The target is a DUF1893 domain-containing protein from a Candidatus Bathyarchaeota archaeon: MDDPQIAAYELKSRDVNLLIVKNGSVLYQSSDPGIAGFLRAIDECGPDLYSSTVADKIVGRAVAMLCLYCKIRYVYAVSMTEGAHKLLTEMNVPHISETYIQKLMNRQGTDLCPFERAIKGINDPEEAYKILKKFSTEIKMKASNPFQIEPSRLG

The starting design is a minibinder of 87 residues: NPGKTDAELIAEMEAEVNELLKNPALDPEVRRMIRKALAEASEDDDAEDVLYIMVARLLYIRDEAKTPEGRRAISEVAWAVIDKVLN

Computed backbone of the complex, before any changes:
């Protein structure tokens, strides 16, 4: 199996939220909610993420921006938002998703995901990464629970 | 945030940011960035986007502040706005 096939298979068989493959091996995995797992992967793996393959259960524009920041080679998703799909396509990042959805909602399904809102209008991946990291840190200090939610197909 | 409308939360955020803009600890470039961010966020037609965009911009601008006092002032307003969207 190539890295995209390994990443898709291992994401599902391990039943994790995020799985990263490089050179035929699992580099990182996480079941943290939202983007916390990816942010921690950046802190722990650093440059090793360059040209790796990401498999993630839910890919919104925030995750897509982190993939661009890390120069991810391929993205596999179970669910992907239209915004993430457009962004990865425009930036020529190979990707596939089992399902496409309009946008990510909070845990209750009533509001957009806070991380998607926080980077609205931000087009530079480095700027997006800095905002997402700082926002995640500040929310953890103020809130008892993360806001990650199930995706909405139509918004 | 029980008992407050989106319009009330935005007005409170705007008041906090406008008071921050009077703070002498901010250098002129940071003050200009905050003013621009407020204008851009306030043009959004989704009330929660206004609040989240403003928080995100304040956290980004905080790193550009040259003094600990300026960074603290920005942080306090960012935290106050975070409280509005979380509570």
């Amino acid at each position: 199996m190539d890295d995209p096939q390994i990443a898709a298979y291992e994401l599902k068989s391990r039943d994790v939220n995020l799985l990263i493959v490089k050179n035929g091996s699992v580099l990182y995995q996480s079941s943290d909610p939202g983007i916390a797992g990816f942010l921690r992967a950046i802190d722990e793996c650093g440059p090793d993420l360059y040209s790796s393959t990401v498999a993630d259960k839910i890919v919104g524009r925030a995750v897509a921006m982190l993939c661009l920041y890390c120069k991810i080679r391929y993205v596999y998703a179970v669910s992907m938002t239209e915004g993430a799909h457009k962004l990865l396509t425009e930036m020529n990042v190979p990707h596939i998703s089992e399902t496409y959805i309009q946008k990510l909602m909070n845990r209750q399904g009533t509001d957009l995901c806070p991380f998607e809102r926080a980077i609205k209008g931000i087009n530079d991946p480095e700027e997006a990464y800095k905002i997402l990291k700082k926002f995640s840190t500040e929310i953890k200090m103020k809130a008892s629970n993360p806001f990650q939610i199930e995706p909405s197909r139509l918004g | 945030n029980p008992g407050k409308t989106d319009a009330e939360l935005i007005a409170e955020m705007e008041a906090e940011v406008n008071e921050l803009l009077k703070n002498p600890a901010l250098d002129p470039e940071v003050r200009r960035m905050i003013r621009k961010a407020l204008a851009e966020a306030s043009e959004d037609d989704d009330a929660e986007d206004v609040l989240y965009i403003m928080v995100a911009r304040l956290l980004y601008i905080r790193d550009e502040a040259k003094t600990p006092e300026g960074r603290r002032a920005i942080s306090e307003v960012a935290w106050a706005v975070i409280d509005k969207v979380l509570n």

The site on the target combines nonpolar residues (P114, A118, I122, I131, F135) with basic ones (R117, K120, K130, K134, K142) and acidic ones (D111, E127, E138). The binder meets it with helix 3, the loop before that helix, and part of helix 4. All structures and binding effects here come from computation, not measurement. Each variant is made from the best design so far, called the baseline, and compared with it. Mutations are always in the binder.

Problem: What does E48K/Y52H do, reversing a charge and shrinking an aromatic ring in helix 3?

Solution: The predicted effect is about neutral, and the baseline stays. E48 forms a salt bridge with the target's R117 but lies near the like charge of D111. K48 bridges to D111 instead and rests against R117. H52 keeps the tyrosine's packing against the target's P114, R117 and F135. Both mutations may be harmless, or their effects may cancel.

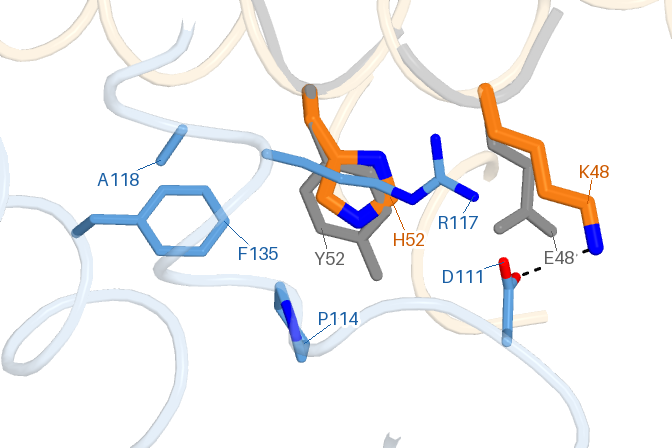
E48K/Y52H near the target's D111, P114, R117 and F135, with old side chains gray, new ones orange and target residues blue. In every panel, a dashed line is a polar contact in that particular model; the text counts only contacts that most of the models share.

Problem: Does it matter if D44E lengthens an acidic side chain in the loop by one carbon?

Solution: This variant comes out ahead in the prediction and becomes the baseline. E44 preserves the aspartate's salt bridge with the target's K120 and also packs against that lysine. The extra methylene probably lets the two side chains lie together while their charges stay paired.

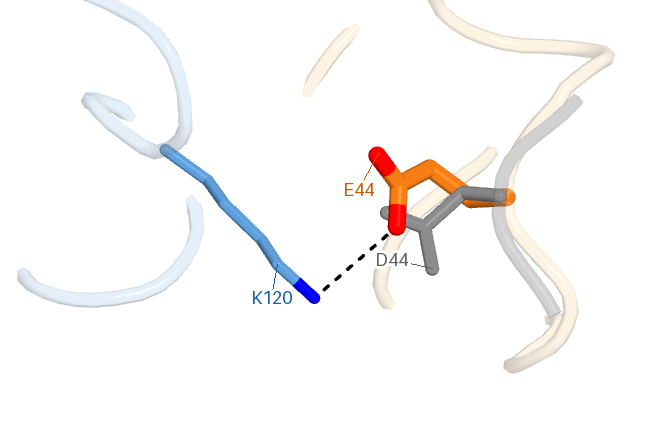
D44E beside the target's K120.

Problem: How does the design fare with Y52M/A80Q, which puts a flexible chain in helix 3 and an amide in helix 4?

Solution: It falls far behind in the prediction. Y52 lies against the target's P114, R117 and F135, whereas A80 has no consistent contact. The variant cannot be placed reliably on the target, so its contacts are unknown. Losing the ring is a plausible cause, but an effect of A80Q cannot be excluded.

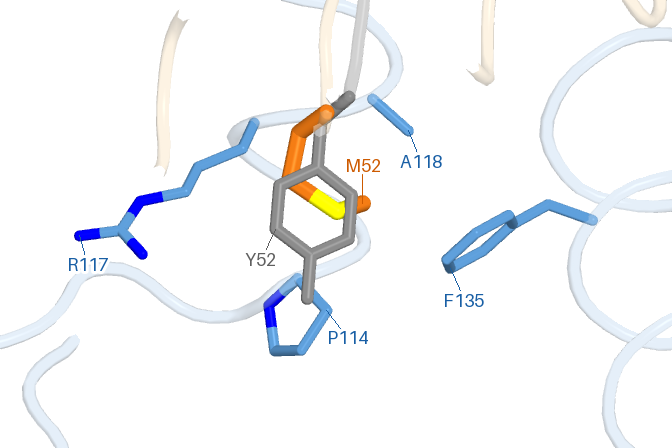
Y52M with the target's P114, R117, A118 and F135.

Problem: What follows when A56K puts a long, charged side chain in the middle of helix 3?

Solution: The mutation is predicted to destabilize the complex greatly. The alanine's methyl group sits against the target's A118, and with lysine no dependable arrangement emerges. A likely reading is that there is too little room here, and burying a charge would add to the cost.

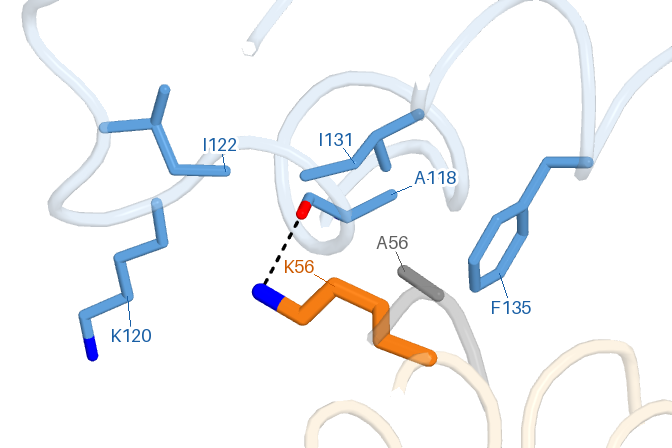
A56K among the target's A118, K120, I122, I131 and F135.

Problem: D46Q exchanges a loop acid for a neutral amide. Which way does the prediction move?

Solution: The predicted effect is negative. D46 forms a salt bridge with the target's R117, and the variant's position on the target is uncertain. Glutamine can make hydrogen bonds but cannot offer arginine an opposite charge, which may explain the loss.

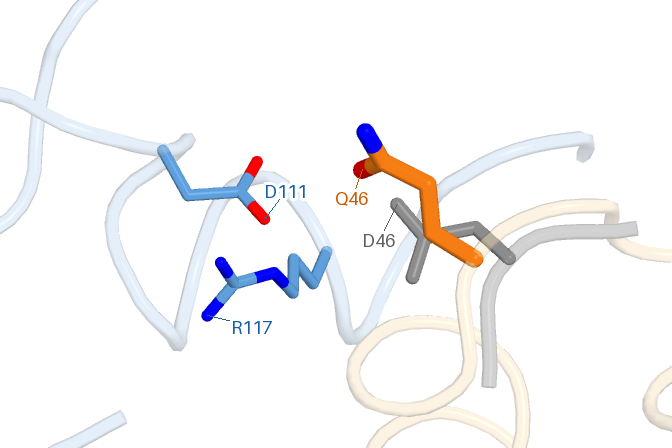
D46Q near the target's D111 and R117.

Problem: What comes of A56I/R57W, a pair of neighboring hydrophobic substitutions in helix 3?

Solution: The pair comes out far behind in the prediction. In the baseline, A56 touches the target's A118, while R57 hydrogen-bonds to the backbone of A118 and K120 and leans on I122. The variant yields no trustworthy complex. Isoleucine may crowd the interface, and tryptophan is unlikely to reproduce arginine's hydrogen bonds, but their contributions cannot be separated.

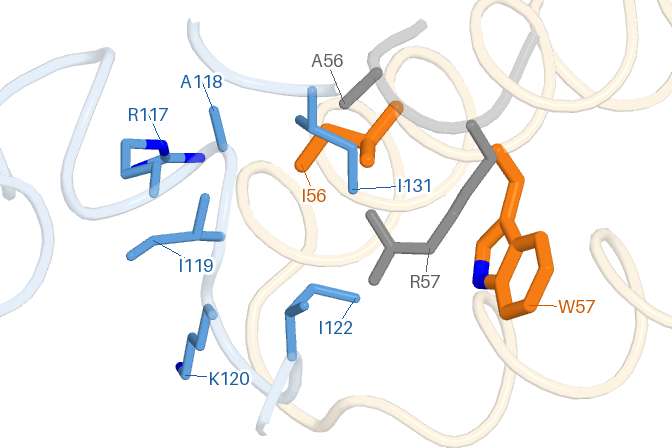
A56I/R57W with the target's A118, K120, I122 and I131.

Problem: Y52F removes the hydroxyl from a tyrosine in helix 3. What is the effect?

Solution: Strong destabilization is predicted. Phenylalanine could in principle cover the target's P114, R117 and F135 as tyrosine does, yet the variant finds no convincing placement. The tyrosine's contacts do not explain this. Since histidine is tolerated, at least alongside E48K, a ring bearing a polar group may be what suits position 52.

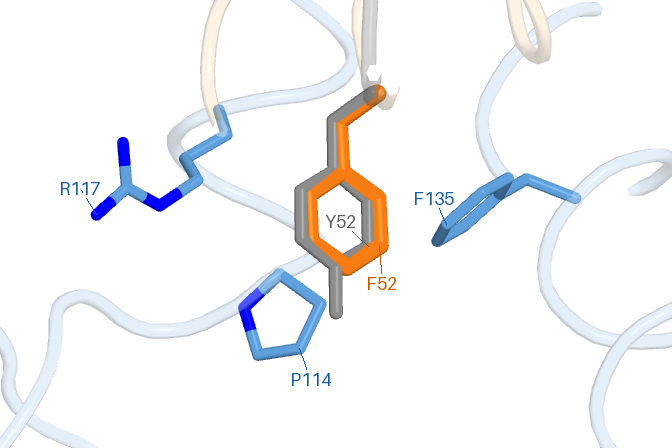
Y52F laid onto the baseline's pose, with the target's P114, R117 and F135.

Problem: What happens with E48K/W79S, which joins the charge reversal in helix 3 to a small polar residue in helix 4?

Solution: The predicted effect is large and positive, and both mutations enter the baseline. K48 trades the glutamate's salt bridge with the target's R117 for one with D111, while still packing against R117. W79 donates a hydrogen bond to the target's E138, whereas S79 hydrogen-bonds with K142, including through the backbone. The binder's L86 also gains contact with the target's I139. Serine may let helix 4 settle differently, but neither mutation is tested alone, so the credit belongs to the pair.

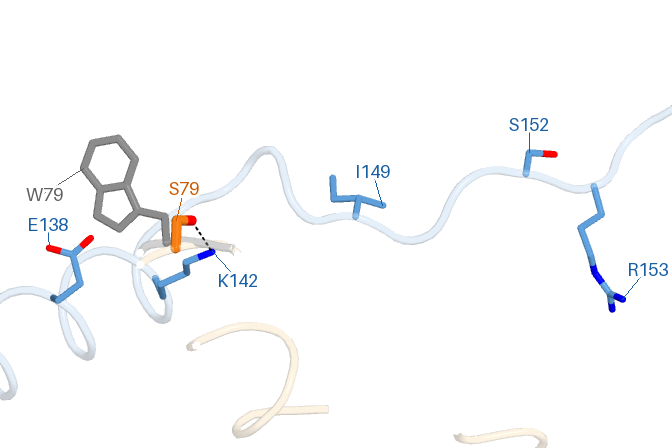
W79S with the target's E138, K142, I149, S152 and R153.

Problem: How does helix 3 respond to D49Q/Y60K, which removes an acid and replaces a ring with lysine?

Solution: This variant lands far behind the baseline in the prediction. D49 bridges to the target's R117 and K120, and Y60 lies across its E127, K130 and I131. The new complex is too uncertain to read. Both mutations make the binder more positive opposite a largely basic site, which could compound the loss of those interactions.

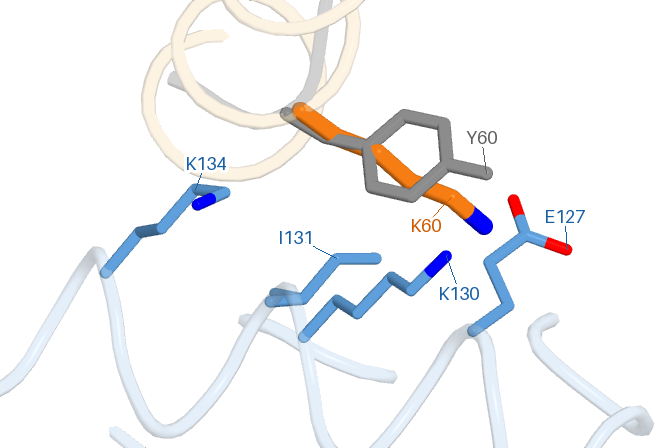
Y60K laid onto the baseline's pose, with the target's E127, K130, I131 and K134.

Problem: What if A56G removes the side chain from the middle of helix 3?

Solution: The mutation is predicted to stabilize the complex greatly, and it is carried forward. Where alanine packs against the target's A118, glycine only grazes A118 and I131. In helix 4, I82 gains packing with the target's F135, while L86 loses its contact with I139. Glycine usually costs a helix some stability, so the gain suggests that removing the methyl lets the binder as a whole sit more favorably.

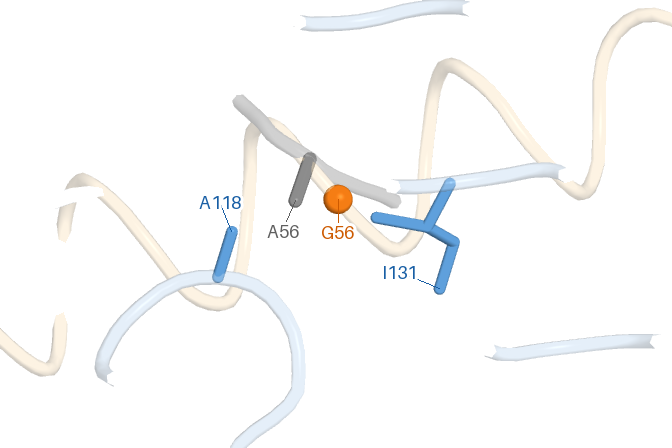
A56G opposite the target's A118 and I131.

Problem: G56L places a branched hydrophobic side chain at the same position. How does it compare?

Solution: Leucine comes out far behind glycine in the prediction. It does pack against the target's A118 and I131, and other contacts appear, including a salt bridge from the binder's D46 to the target's K120. However, the binder's E44 and I53 both lose their hold on K120. Leucine seems to act as a wedge that shifts the binder, consistent with the other variants that add bulk here.

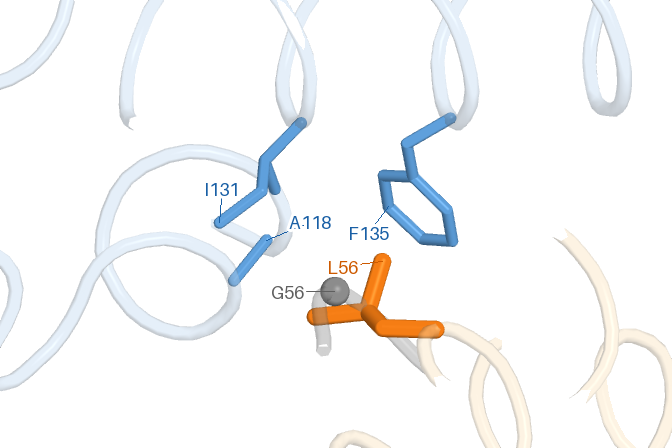
G56L with the target's A118, I131 and F135.

Problem: What does I53A do by trimming a helix 3 side chain to a methyl group?

Solution: It is predicted to destabilize the complex. I53 rests against the target's K120, whereas A53 only brushes R117 and A118. The binder's D49 picks up packing with K120, apparently too little to compensate. Lysine has a long hydrocarbon stem, and isoleucine probably covers it in a way alanine cannot.

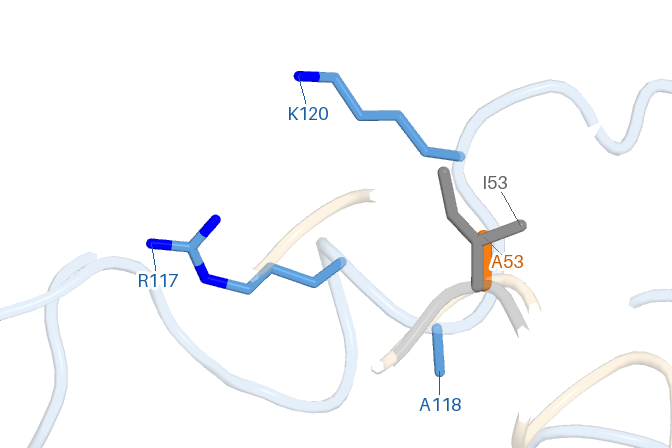
I53A near the target's R117, A118 and K120.

Problem: Where does L59T/Y60G rank, with smaller residues at adjacent positions late in helix 3?

Solution: Its predicted effect is strongly negative. L59 packs against the target's K134, F135 and E138, which threonine hardly reaches. G60 keeps none of the tyrosine's contacts with the target's E127, K130 and I131, and the backbone hydrogen bond between the binder's S79 and the target's K142 disappears too. Lost packing and a lower helix propensity could both contribute, with neither mutation singled out.

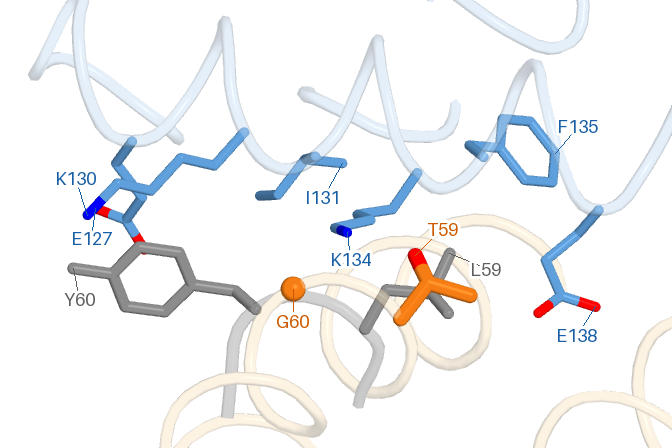
L59T/Y60G with the target's E127, K130, I131, K134, F135 and E138.

Problem: D46Y/Y60K adds a tyrosine to the loop and takes one from helix 3. What is the net result?

Solution: The prediction puts this variant far behind, with no well-defined binding geometry. It removes both an acid that pairs with the target's R117 and the ring that covers E127, K130 and I131. Both variants containing Y60K fare poorly, but each also loses an acid, so the lysine alone cannot be blamed.

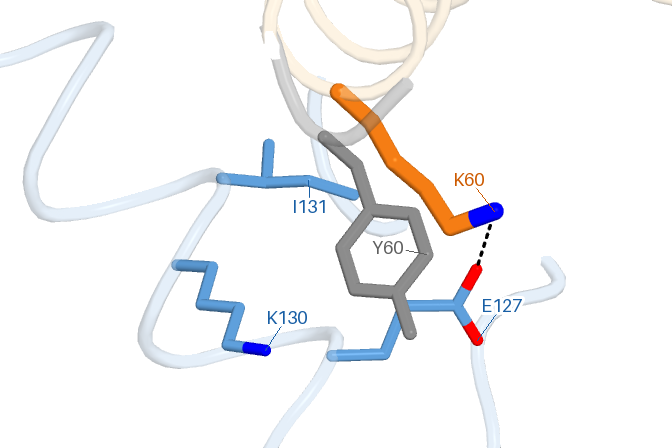
Y60K beside the target's E127, K130 and I131.

Problem: What is the effect of E16L/V55F, which places leucine in helix 1 and an aromatic ring in helix 3?

Solution: The variant comes out behind in the prediction. Position 16 makes no lasting contact with the target in either form. F55 keeps the valine's contact with the target's F135 and adds E138, and the binder's D49 and R57 gain contacts as well. Against that, L59 leaves the target's F135, E44 stops packing against K120, and S79 loses its backbone hydrogen bond with K142. The ring may displace its neighbors, though E16L could also affect the binder's own fold.

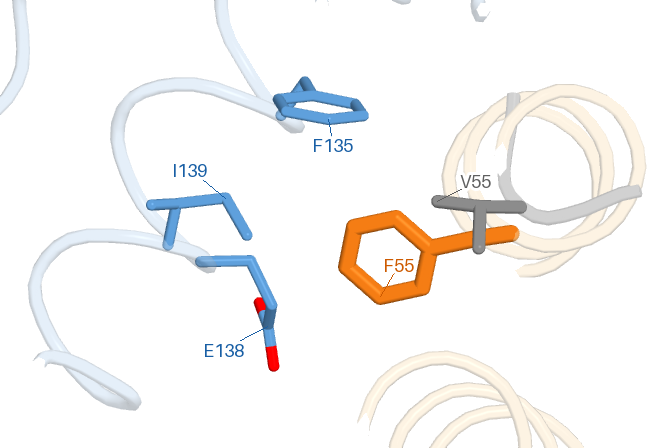
V55F with the target's F135, E138 and I139.

Problem: D63N keeps the shape of a helix 3 side chain and removes its charge. What changes?

Solution: The complex is predicted to be much less stable. D63 forms a salt bridge with the target's K134, whereas N63 makes only glancing contact with K130 and K134. The binder's R62 now lies near the like charge of K134, and L59 loses its packing with the target's E138. Because the two side chains are so similar in size, charge is the likely explanation.

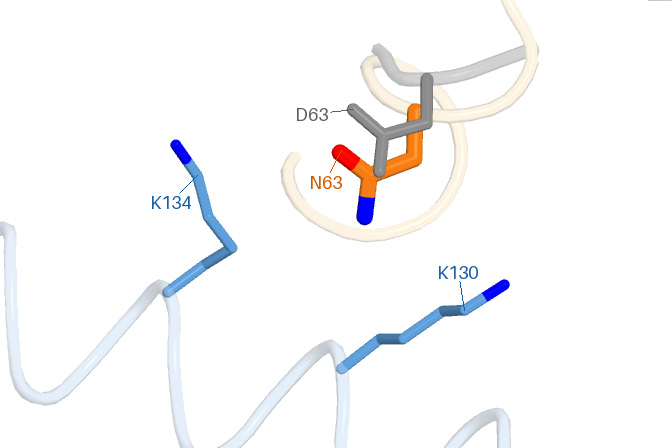
D63N near the target's K130 and K134.

Problem: How does D46Y/S79E fare, taking an acid from the loop and adding one to helix 4?

Solution: A large negative effect is predicted. Y46 has no stable contact to replace the salt bridge with the target's R117. E79 gives up the serine's hydrogen bonds with the target's K142 and sits near E138, where repulsion is likely. The binder's I82 also slips off the target's F135, although D63 gains packing with K134. Either mutation could account for the decline.

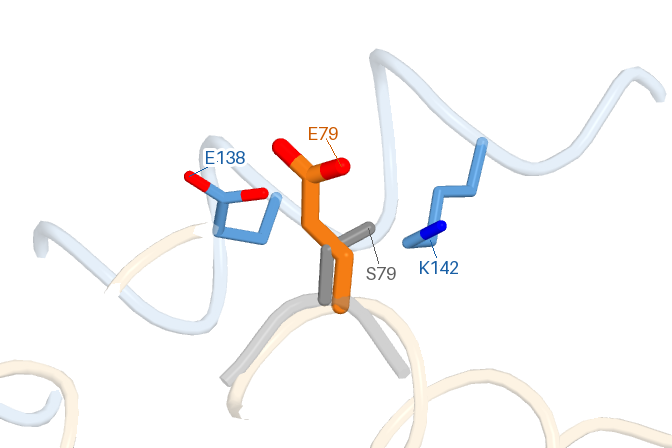
S79E with the target's E138 and K142.

The best design overall carries D44E/E48K/A56G/W79S and comes out far ahead of the start in the prediction, with a confidently modelled interface. Its sequence is: NPGKTDAELIAEMEAEVNELLKNPALDPEVRRMIRKALAEASEEDDAKDVLYIMVGRLLYIRDEAKTPEGRRAISEVASAVIDKVLN

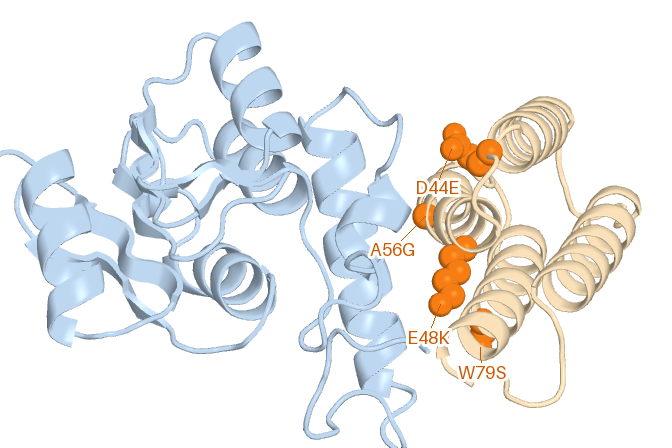
The whole final complex, with the target pale blue, the binder pale orange and the side chains that differ from the start as orange spheres.

Against this target, the predictions favor acids facing the basic residues: the binder's E44 at K120, D46 at R117, D49 at both, and D63 at K134. Neutral amides at 46 or 63 are unfavorable, and glutamate is preferred to aspartate at 44. The binder's K48 pairs with the target's D111, and its benefit is seen together with a small, polar S79 facing K142. The modelled interface also pairs the binder's R62 and D83 with the target's E138 and K142, respectively, though neither is varied.

Along helix 3, the predictions favor tyrosine at 52 over the target's P114, R117 and F135, isoleucine at 53 along K120, and glycine at 56 opposite A118. Support for aliphatic V55 and L59, backbone-binding R57 and aromatic Y60 comes from their contacts and from paired mutations, so it is less direct. The changes to avoid are bulk at 56, phenylalanine at 52, trimming the side chains that pack along the target's lysines, removing the acids that meet its basic residues, and probably placing an acid at 79 beside its E138.